# Reading a nanobody interface on a Nonomuraea lipoprotein

The starting nanobody lay across several strands of its target, a Nonomuraea lipoprotein or possibly one domain of it, using all three CDRs and some framework. This account rests on computed structures and predicted binding effects, with nothing measured. Numbering is sequential along each chain, not by an antibody scheme.

Target: MSAALVCAVTACAASGTPTLQEAAQRLDADAETLISQWHLSAVERAEDHSCLPGQVRRFVRAESDLTGDFPALLDRLQAMGYAKVADDQDLRDGDEDVSVLRDPRTRVTFELTLLSGDHPGVQVVGKTICYAID

Starting nanobody: QVQLQESGGGLVQAGGSLRLSCAASGNLFFLNKLGWYRQAPGKEREFVAAIITERFTRYADSVKGRFTISRDNAKNTVYLQMNSLKPEDTAVYYCASKTEGYWGQGTQVTVSS

Computed backbone of the complex, before any changes:
Amino acid sequence: MSAALVCAVTACAASGTPTLQEAAQRLDADAETLISQWHLSAVERAEDHSCLPGQVRRFVRAESDLTGDFPALLDRLQAMGYAKVADDQDLRDGDEDVSVLRDPRTRVTFELTLLSGDHPGVQVVGKTICYAID
Amino acid sequence: QVQLQESGGGLVQAGGSLRLSCAASGNLFFLNKLGWYRQAPGKEREFVAAIITERFTRYADSVKGRFTISRDNAKNTVYLQMNSLKPEDTAVYYCASKTEGYWGQGTQVTVSS
């Protein structure tokens, strides 16, 4: 009885550094939740090979044409366990149109960009860190 | 990792024009937000312009109407067209992907009166 509850769950939680597979699964699942719930468009999924040589990361991009989605997407990501990253974007550029949220365990990161002006909306970018290719 | 390299700086008379280029070693698609920043002697680095995707641009108030940021995905390059230059535009100009933490080495722009 106790073996099933303790060993399987604790062994998974005892994993150290997440793998690309684990981080990509988290990214893909959470991005799909956002895409489906907010009906996001212009979805792009790709591997980014621009890391160090021999490394890759997973990348997802999507958009909403409703700026009002920004606070809702932000709240949903926080509810999913992503924490806002304190930024140093105070280079006197007034660039408060980007919120960066990171899962502390997997380091999966979402960037929410408020798009103002002629084509208002929200851009959502999700990405893993770079991993060695194996 | 991505390398950013600026070019196109130089000496120009007030009222003149320059076009700066920023060549990226990686695919610009993955750099999401790219920008130009500048630093004059004895001053803090300040924002000039940003482009998000191919169509969303932002400018510092001091350069609106005079500067235009654009990108050419085929050439993997971001541009800053600078028109109606003033002596106060004199600075080292940096291309950056601020959210990724990638910065170029800078290109000097000097506007003489």

In CDR1, F29 and F30 packed around the target's F59, while CDR2's F56 rested on the target's L115 and H119. The binder's K33, R58 and K98 faced an acidic target loop containing D93, D95 and D97, and its E100 paired with the target's R57 and K127.

## CDR1 and its polar partners

The first candidate, N32→D, replaced an amide that hydrogen-bonded to the target's E111 and Q123. By the model, it was much less likely to bind. No reliable pose emerged, plausibly because aspartate lacks the amide's hydrogen-bond donor and brings negative charge up to E111.

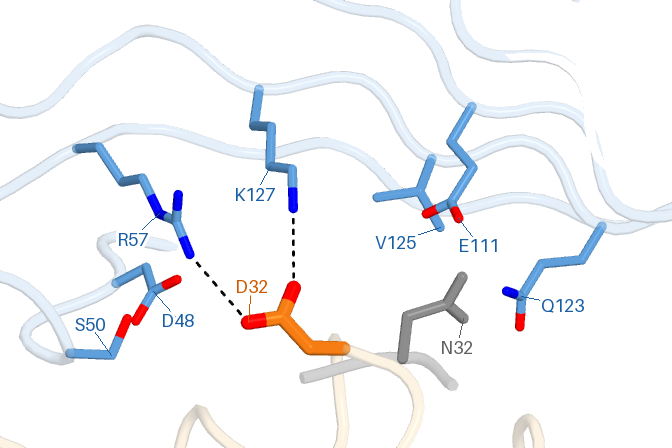
N32→D near the target's E111 and Q123, with the old side chain gray, the new one orange and target residues blue. In every panel, a dashed line is a polar contact in that particular model; the description keeps to bonds found in a majority of the models.

K33→R changed a lysine that formed salt bridges with the target's D95 and D97. The model judged binding more likely, and this became the working design. Arginine kept both bridges, while the binder's N32 and T99 gained packing on the target's V125 and V98, respectively. Its broader charged group may have seated the loops better.

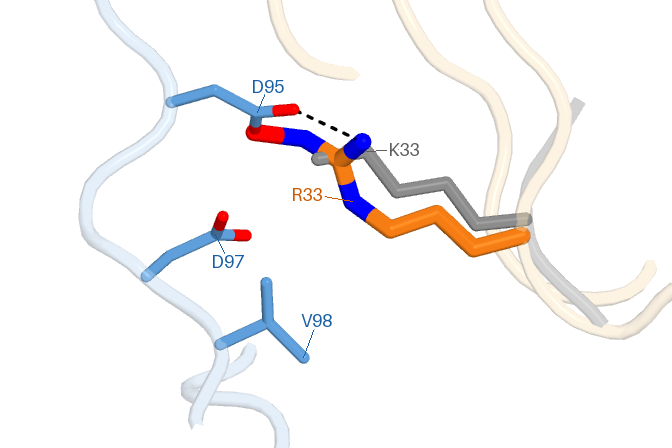
K33→R beside the target's D95, D97 and V98.

F30→K + R33→H + T99→R altered a ring lying on the target's A46, E47, D48 and F59, the new arginine, and a threonine touching the target's V98, V100 and E111. Predicted binding became far less likely, with no dependable placement. Lost aromatic packing, lost charge at position 33 or crowding at 99 could each have contributed.

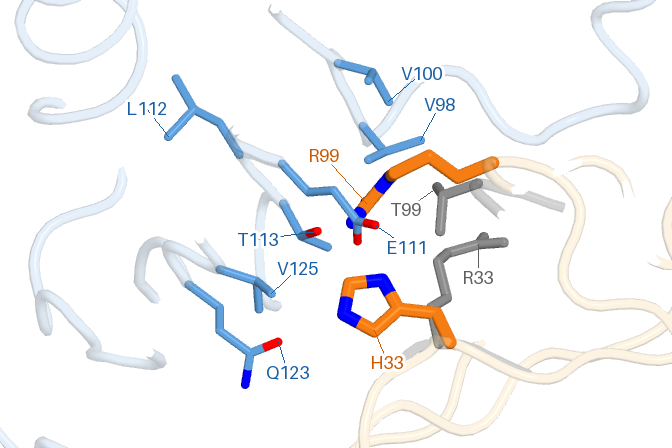
T99→R and R33→H, overlaid on the earlier pose near the target's V98, V100 and E111.

## CDR2 and the surface around L115

In I52→V + T53→I + F56→Y, the old residues had touched the target's T113 and L115, its R61, and its L115 and H119, respectively. This candidate was more likely to bind, by the model, and became the working design. V52 packed on the target's L115 and Q123, and I53 stayed on R61. Y56 kept the ring's packing and added a hydrogen bond to the target's E63. That bond may have helped, but no mutation was isolated.

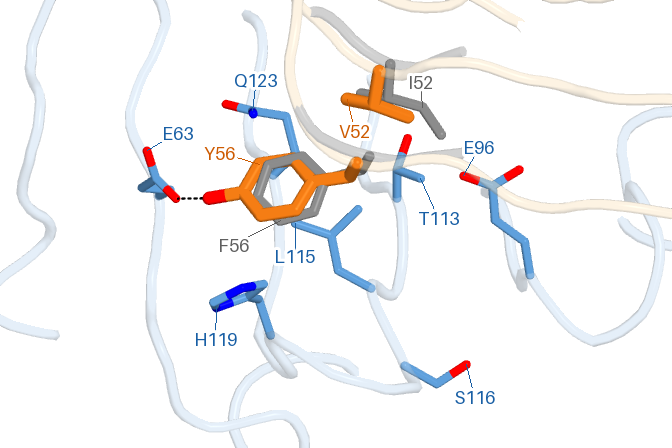
F56→Y and I52→V near the target's E63, L115, H119 and Q123.

V52→L enlarged the side chain resting on the target's L115 and Q123. The modelled chance of binding fell, so valine stayed. Leucine kept those contacts and also reached the target's T113, so lost contacts did not explain the result. Branching close to the backbone, as in valine and isoleucine, may fit this spot better.

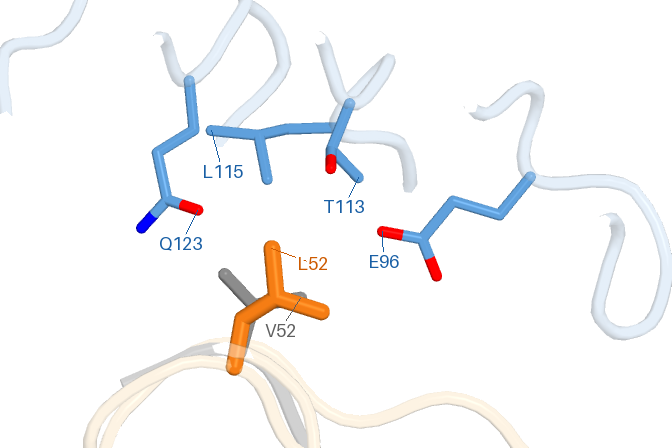
V52→L beside the target's T113, L115 and Q123.

R58→K replaced an arginine that paired with the target's D95 and touched E96 and S116. The model found it about as likely to bind, and arginine was retained. Lysine paired with the target's E96 and D97, while the binder's R33 switched from D93 and E96 to D95 and D97. The acidic loop seemed to accommodate either cation by exchanging partners.

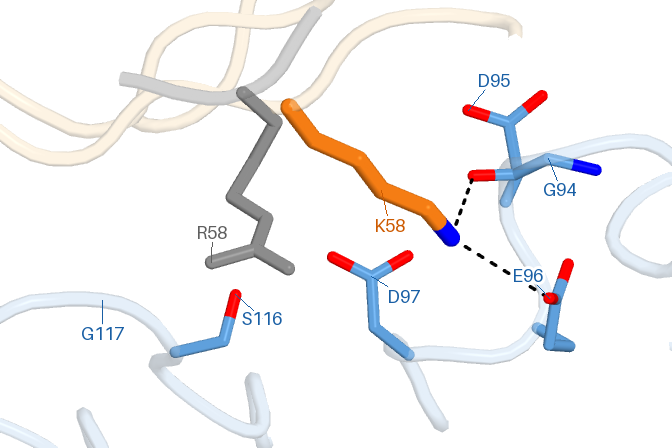
R58→K among the target's G94, D95, E96 and D97.

## Charged contacts across the three loops

R33→N + Y56→S + K98→V changed an arginine paired with the target's D93 and E96, the ring on its L115 and H119, and a lysine engaging its D93 and the backbone from D90 to R92. The model rated binding much less likely and could not place the nanobody reliably. Removing positive charges and aromatic packing together was probably too costly, though the shares could not be separated.

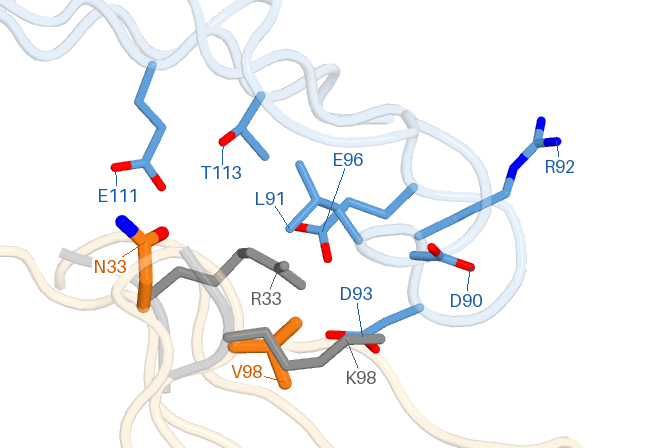
R33→N and K98→V, laid onto the earlier pose beside the target's D90, L91, D93 and E96.

Next came R33→H + V52→W + R58→H, affecting both arginines at the target's acidic loop and the valine on its L115 and Q123. This candidate was far less likely to bind in the model, and its pose was uncertain. Histidine is shorter than arginine and mostly uncharged at neutral pH, and tryptophan may have crowded position 52.

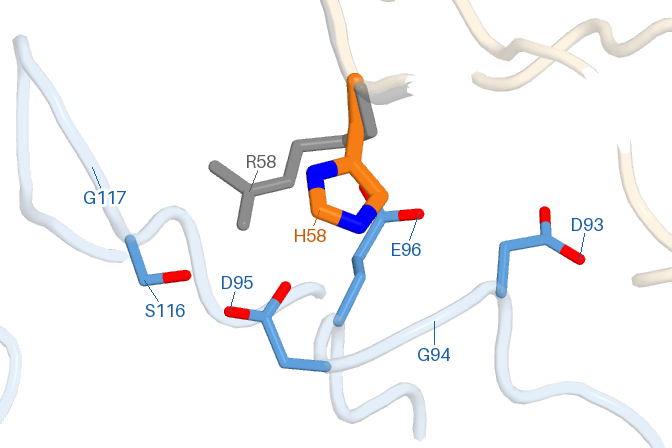
R58→H, overlaid on the earlier pose near the target's D95, E96 and S116.

L31→M + I53→T + E100→D changed a leucine with no steady contact, the isoleucine on the target's R61, and the glutamate paired with its R57 and K127. Binding was more likely, by the model, making this the working design. D100 kept both salt bridges, and the backbone of the binder's F30 gained hydrogen bonds to the same target residues. M31 and the restored T53 only grazed the target. The shorter acid may have let CDR1 settle closer, but the gain belonged to the combination.

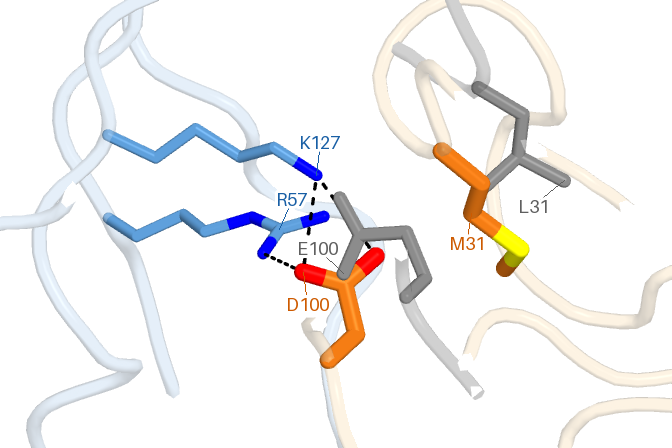
E100→D and L31→M beside the target's R57 and K127.

## The aromatic contacts and their neighbours

Y56→D removed a tyrosine that by then hydrogen-bonded to the target's D95 and covered D97, V98, T113, L114 and L115. The predicted likelihood of binding dropped sharply. Aspartate managed only packing on the target's L115 and a hydrogen bond to the S116 backbone. Losing the broad ring probably hurt, perhaps compounded by negative charge near the acidic loop.

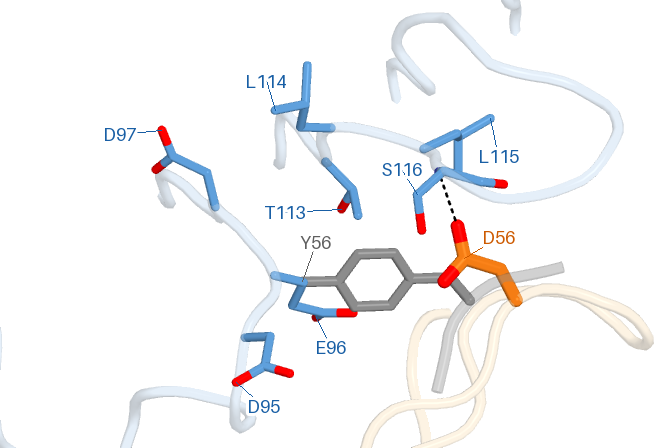
Y56→D near the target's D95, D97, T113, L114 and L115.

F29→S removed another ring, this one on the target's E44, F59 and R61. The model considered binding about equally likely, and phenylalanine stayed. S29 lost the packing but hydrogen-bonded to the target's R61 through its backbone. Despite its contacts, this ring apparently contributed little that could not be replaced.

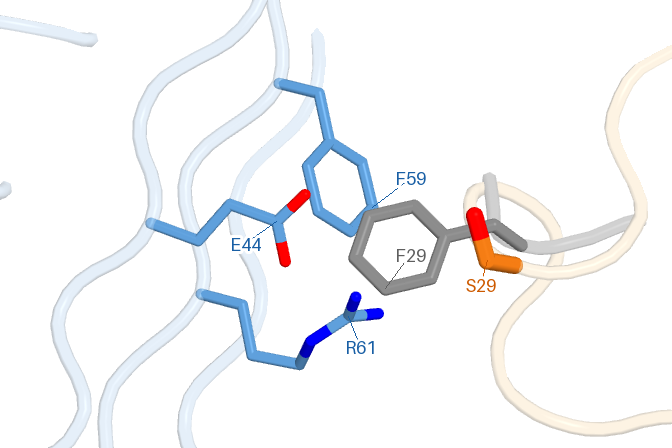
F29→S beside the target's E44, F59 and R61.

N32→P + V52→T + Y56→N changed the amide bonded to the target's E111 and Q123, the valine now on its T113, and the tyrosine. By the model, this combination was much less likely to bind. P32 packed on the target's F59, R61 and V125 without the old hydrogen bonds, T52 made only glancing contact, and N56 behaved like D56. The lost ring was a plausible cause, though not an isolated one.

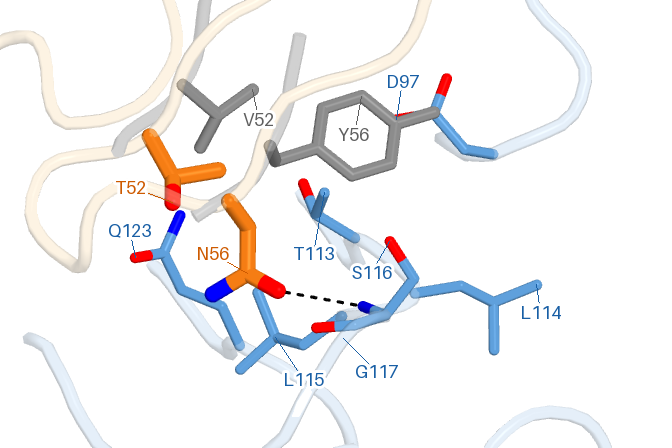
Y56→N and V52→T near the target's D97, T113, L115 and S116.

## CDR3 and the adjoining loops

In M31→Y + K98→Y + T99→D, the methionine had brushed the target's R57 and K127, the lysine had paired with its D90 and D93, and the threonine had hydrogen-bonded to its E111. Binding became far less likely in the prediction, which gave no trustworthy pose. Removing a cation from the acidic loop and adding an acid beside E111 were both plausible penalties.

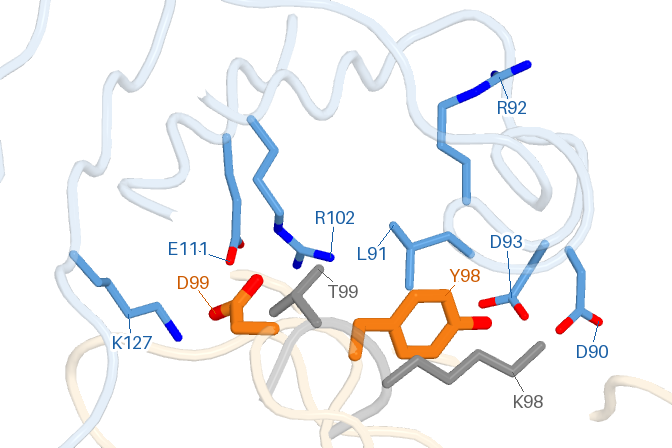
K98→Y and T99→D, laid onto the earlier pose near the target's D90, D93 and E111.

T53→N + Y56→P + D100→P replaced a threonine grazing the target's L115 and Q123, the broadly packed tyrosine, and the acid at the target's R57 and K127. The model made this candidate much less likely to bind and left its placement unresolved. Besides removing a ring and a charge, the prolines could have distorted their loops.

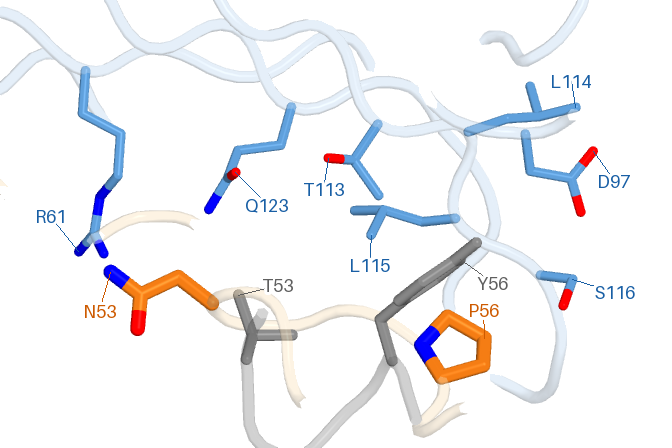
Y56→P and T53→N, overlaid on the earlier pose near the target's T113, L115 and Q123.

N32→H + V52→N + Y102→Q altered the amide at the target's E111 and Q123, the valine on its T113, and a tyrosine lightly touching its R57 and C130. Modelled binding was far less likely, with no settled pose. Histidine may have fitted the amide's site poorly, or asparagine may have spoiled nonpolar packing at 52.

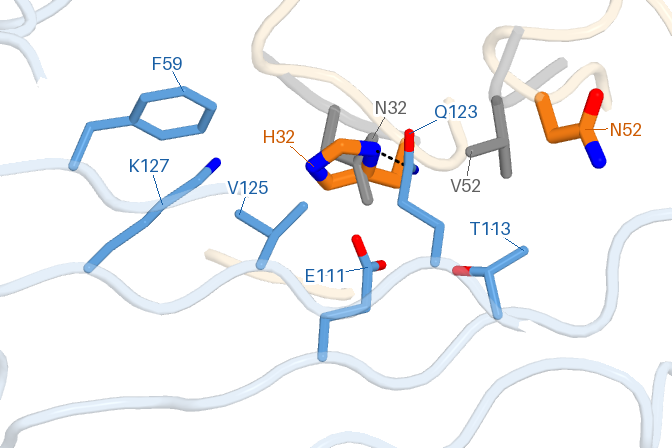
N32→H and V52→N, laid onto the earlier pose near the target's E111, T113 and Q123.

D100→Y changed only the acid paired with the target's R57 and K127. Its chance of binding was much lower, by the model. No convincing complex formed, suggesting that a neutral ring could not replace those salt bridges.

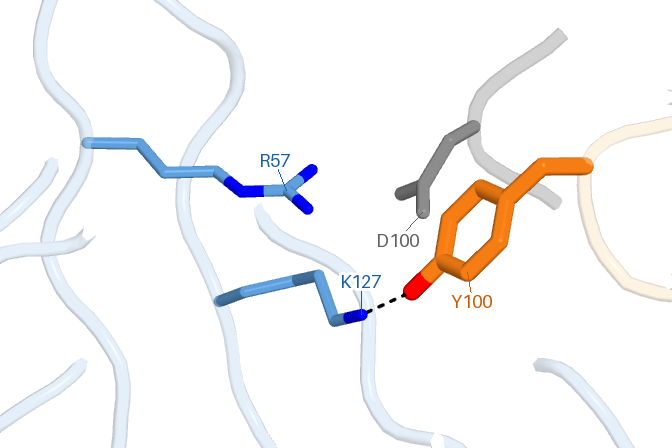
D100→Y beside the target's R57 and K127.

D100→W replaced the same salt-bridging acid with a larger aromatic. The model rated it far less likely to bind. Tryptophan packed on the target's K127, but the bridges vanished and the nanobody shifted. Since both glutamate and aspartate had been accommodated, the site appeared to favor negative charge over bulk.

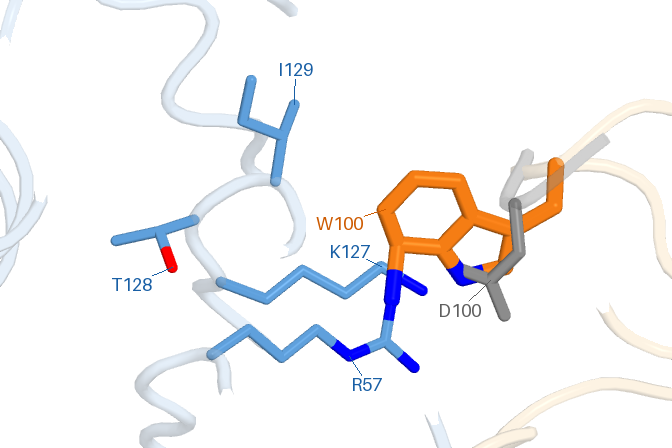
D100→W near the target's R57, K127, T128 and I129.

T99→N changed a threonine that packed on the target's L91, V100 and E111, hydrogen-bonded to E111 and reached R102 through its backbone. This candidate was much less likely to bind, according to the model. Asparagine still touched the target's V100 and E111 but lost L91 and both hydrogen bonds. Threonine's compact pairing of methyl and hydroxyl probably suited this mixed surface.

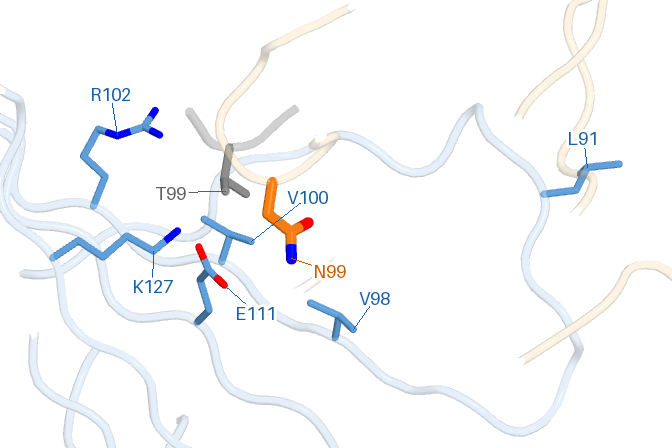
T99→N among the target's L91, V100, R102 and E111.

## The assembled interface

The best design overall carried L31→M + K33→R + I52→V + F56→Y + E100→D. By the model, it was far more likely to bind than the start, and its interface was predicted with confidence.

Final nanobody: QVQLQESGGGLVQAGGSLRLSCAASGNLFFMNRLGWYRQAPGKEREFVAAIVTERYTRYADSVKGRFTISRDNAKNTVYLQMNSLKPEDTAVYYCASKTDGYWGQGTQVTVSS

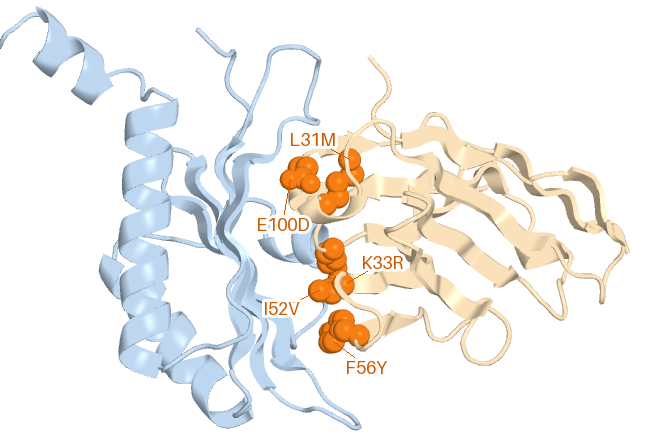
The final complex, with the target pale blue, the binder pale orange and side chains differing from the start as orange spheres.

## What this target wants

The predictions favored positive binder residues along the target's acidic stretch from D90 to D97: arginine at 33, arginine or lysine at 58, and lysine at 98, though the last was changed only in combinations. The target's R57 and K127 called for the opposite charge, an acid at binder position 100.

Around the target's T113 to L115, the model preferred an aromatic at binder position 56 and a compact, branched hydrophobe at 52, tyrosine and valine in the best design. Near the target's E111, it favored the neutral hydrogen-bond donors N32 and T99. The binder's F30 packed on the target's F59 but was never changed alone, while neighbouring F29 tolerated serine.

The predictions argued against acids at binder positions 32 and 56, aromatics at 100, leucine at 52, asparagine at 99, and combinations that stripped positive charge from the face meeting the acidic loop.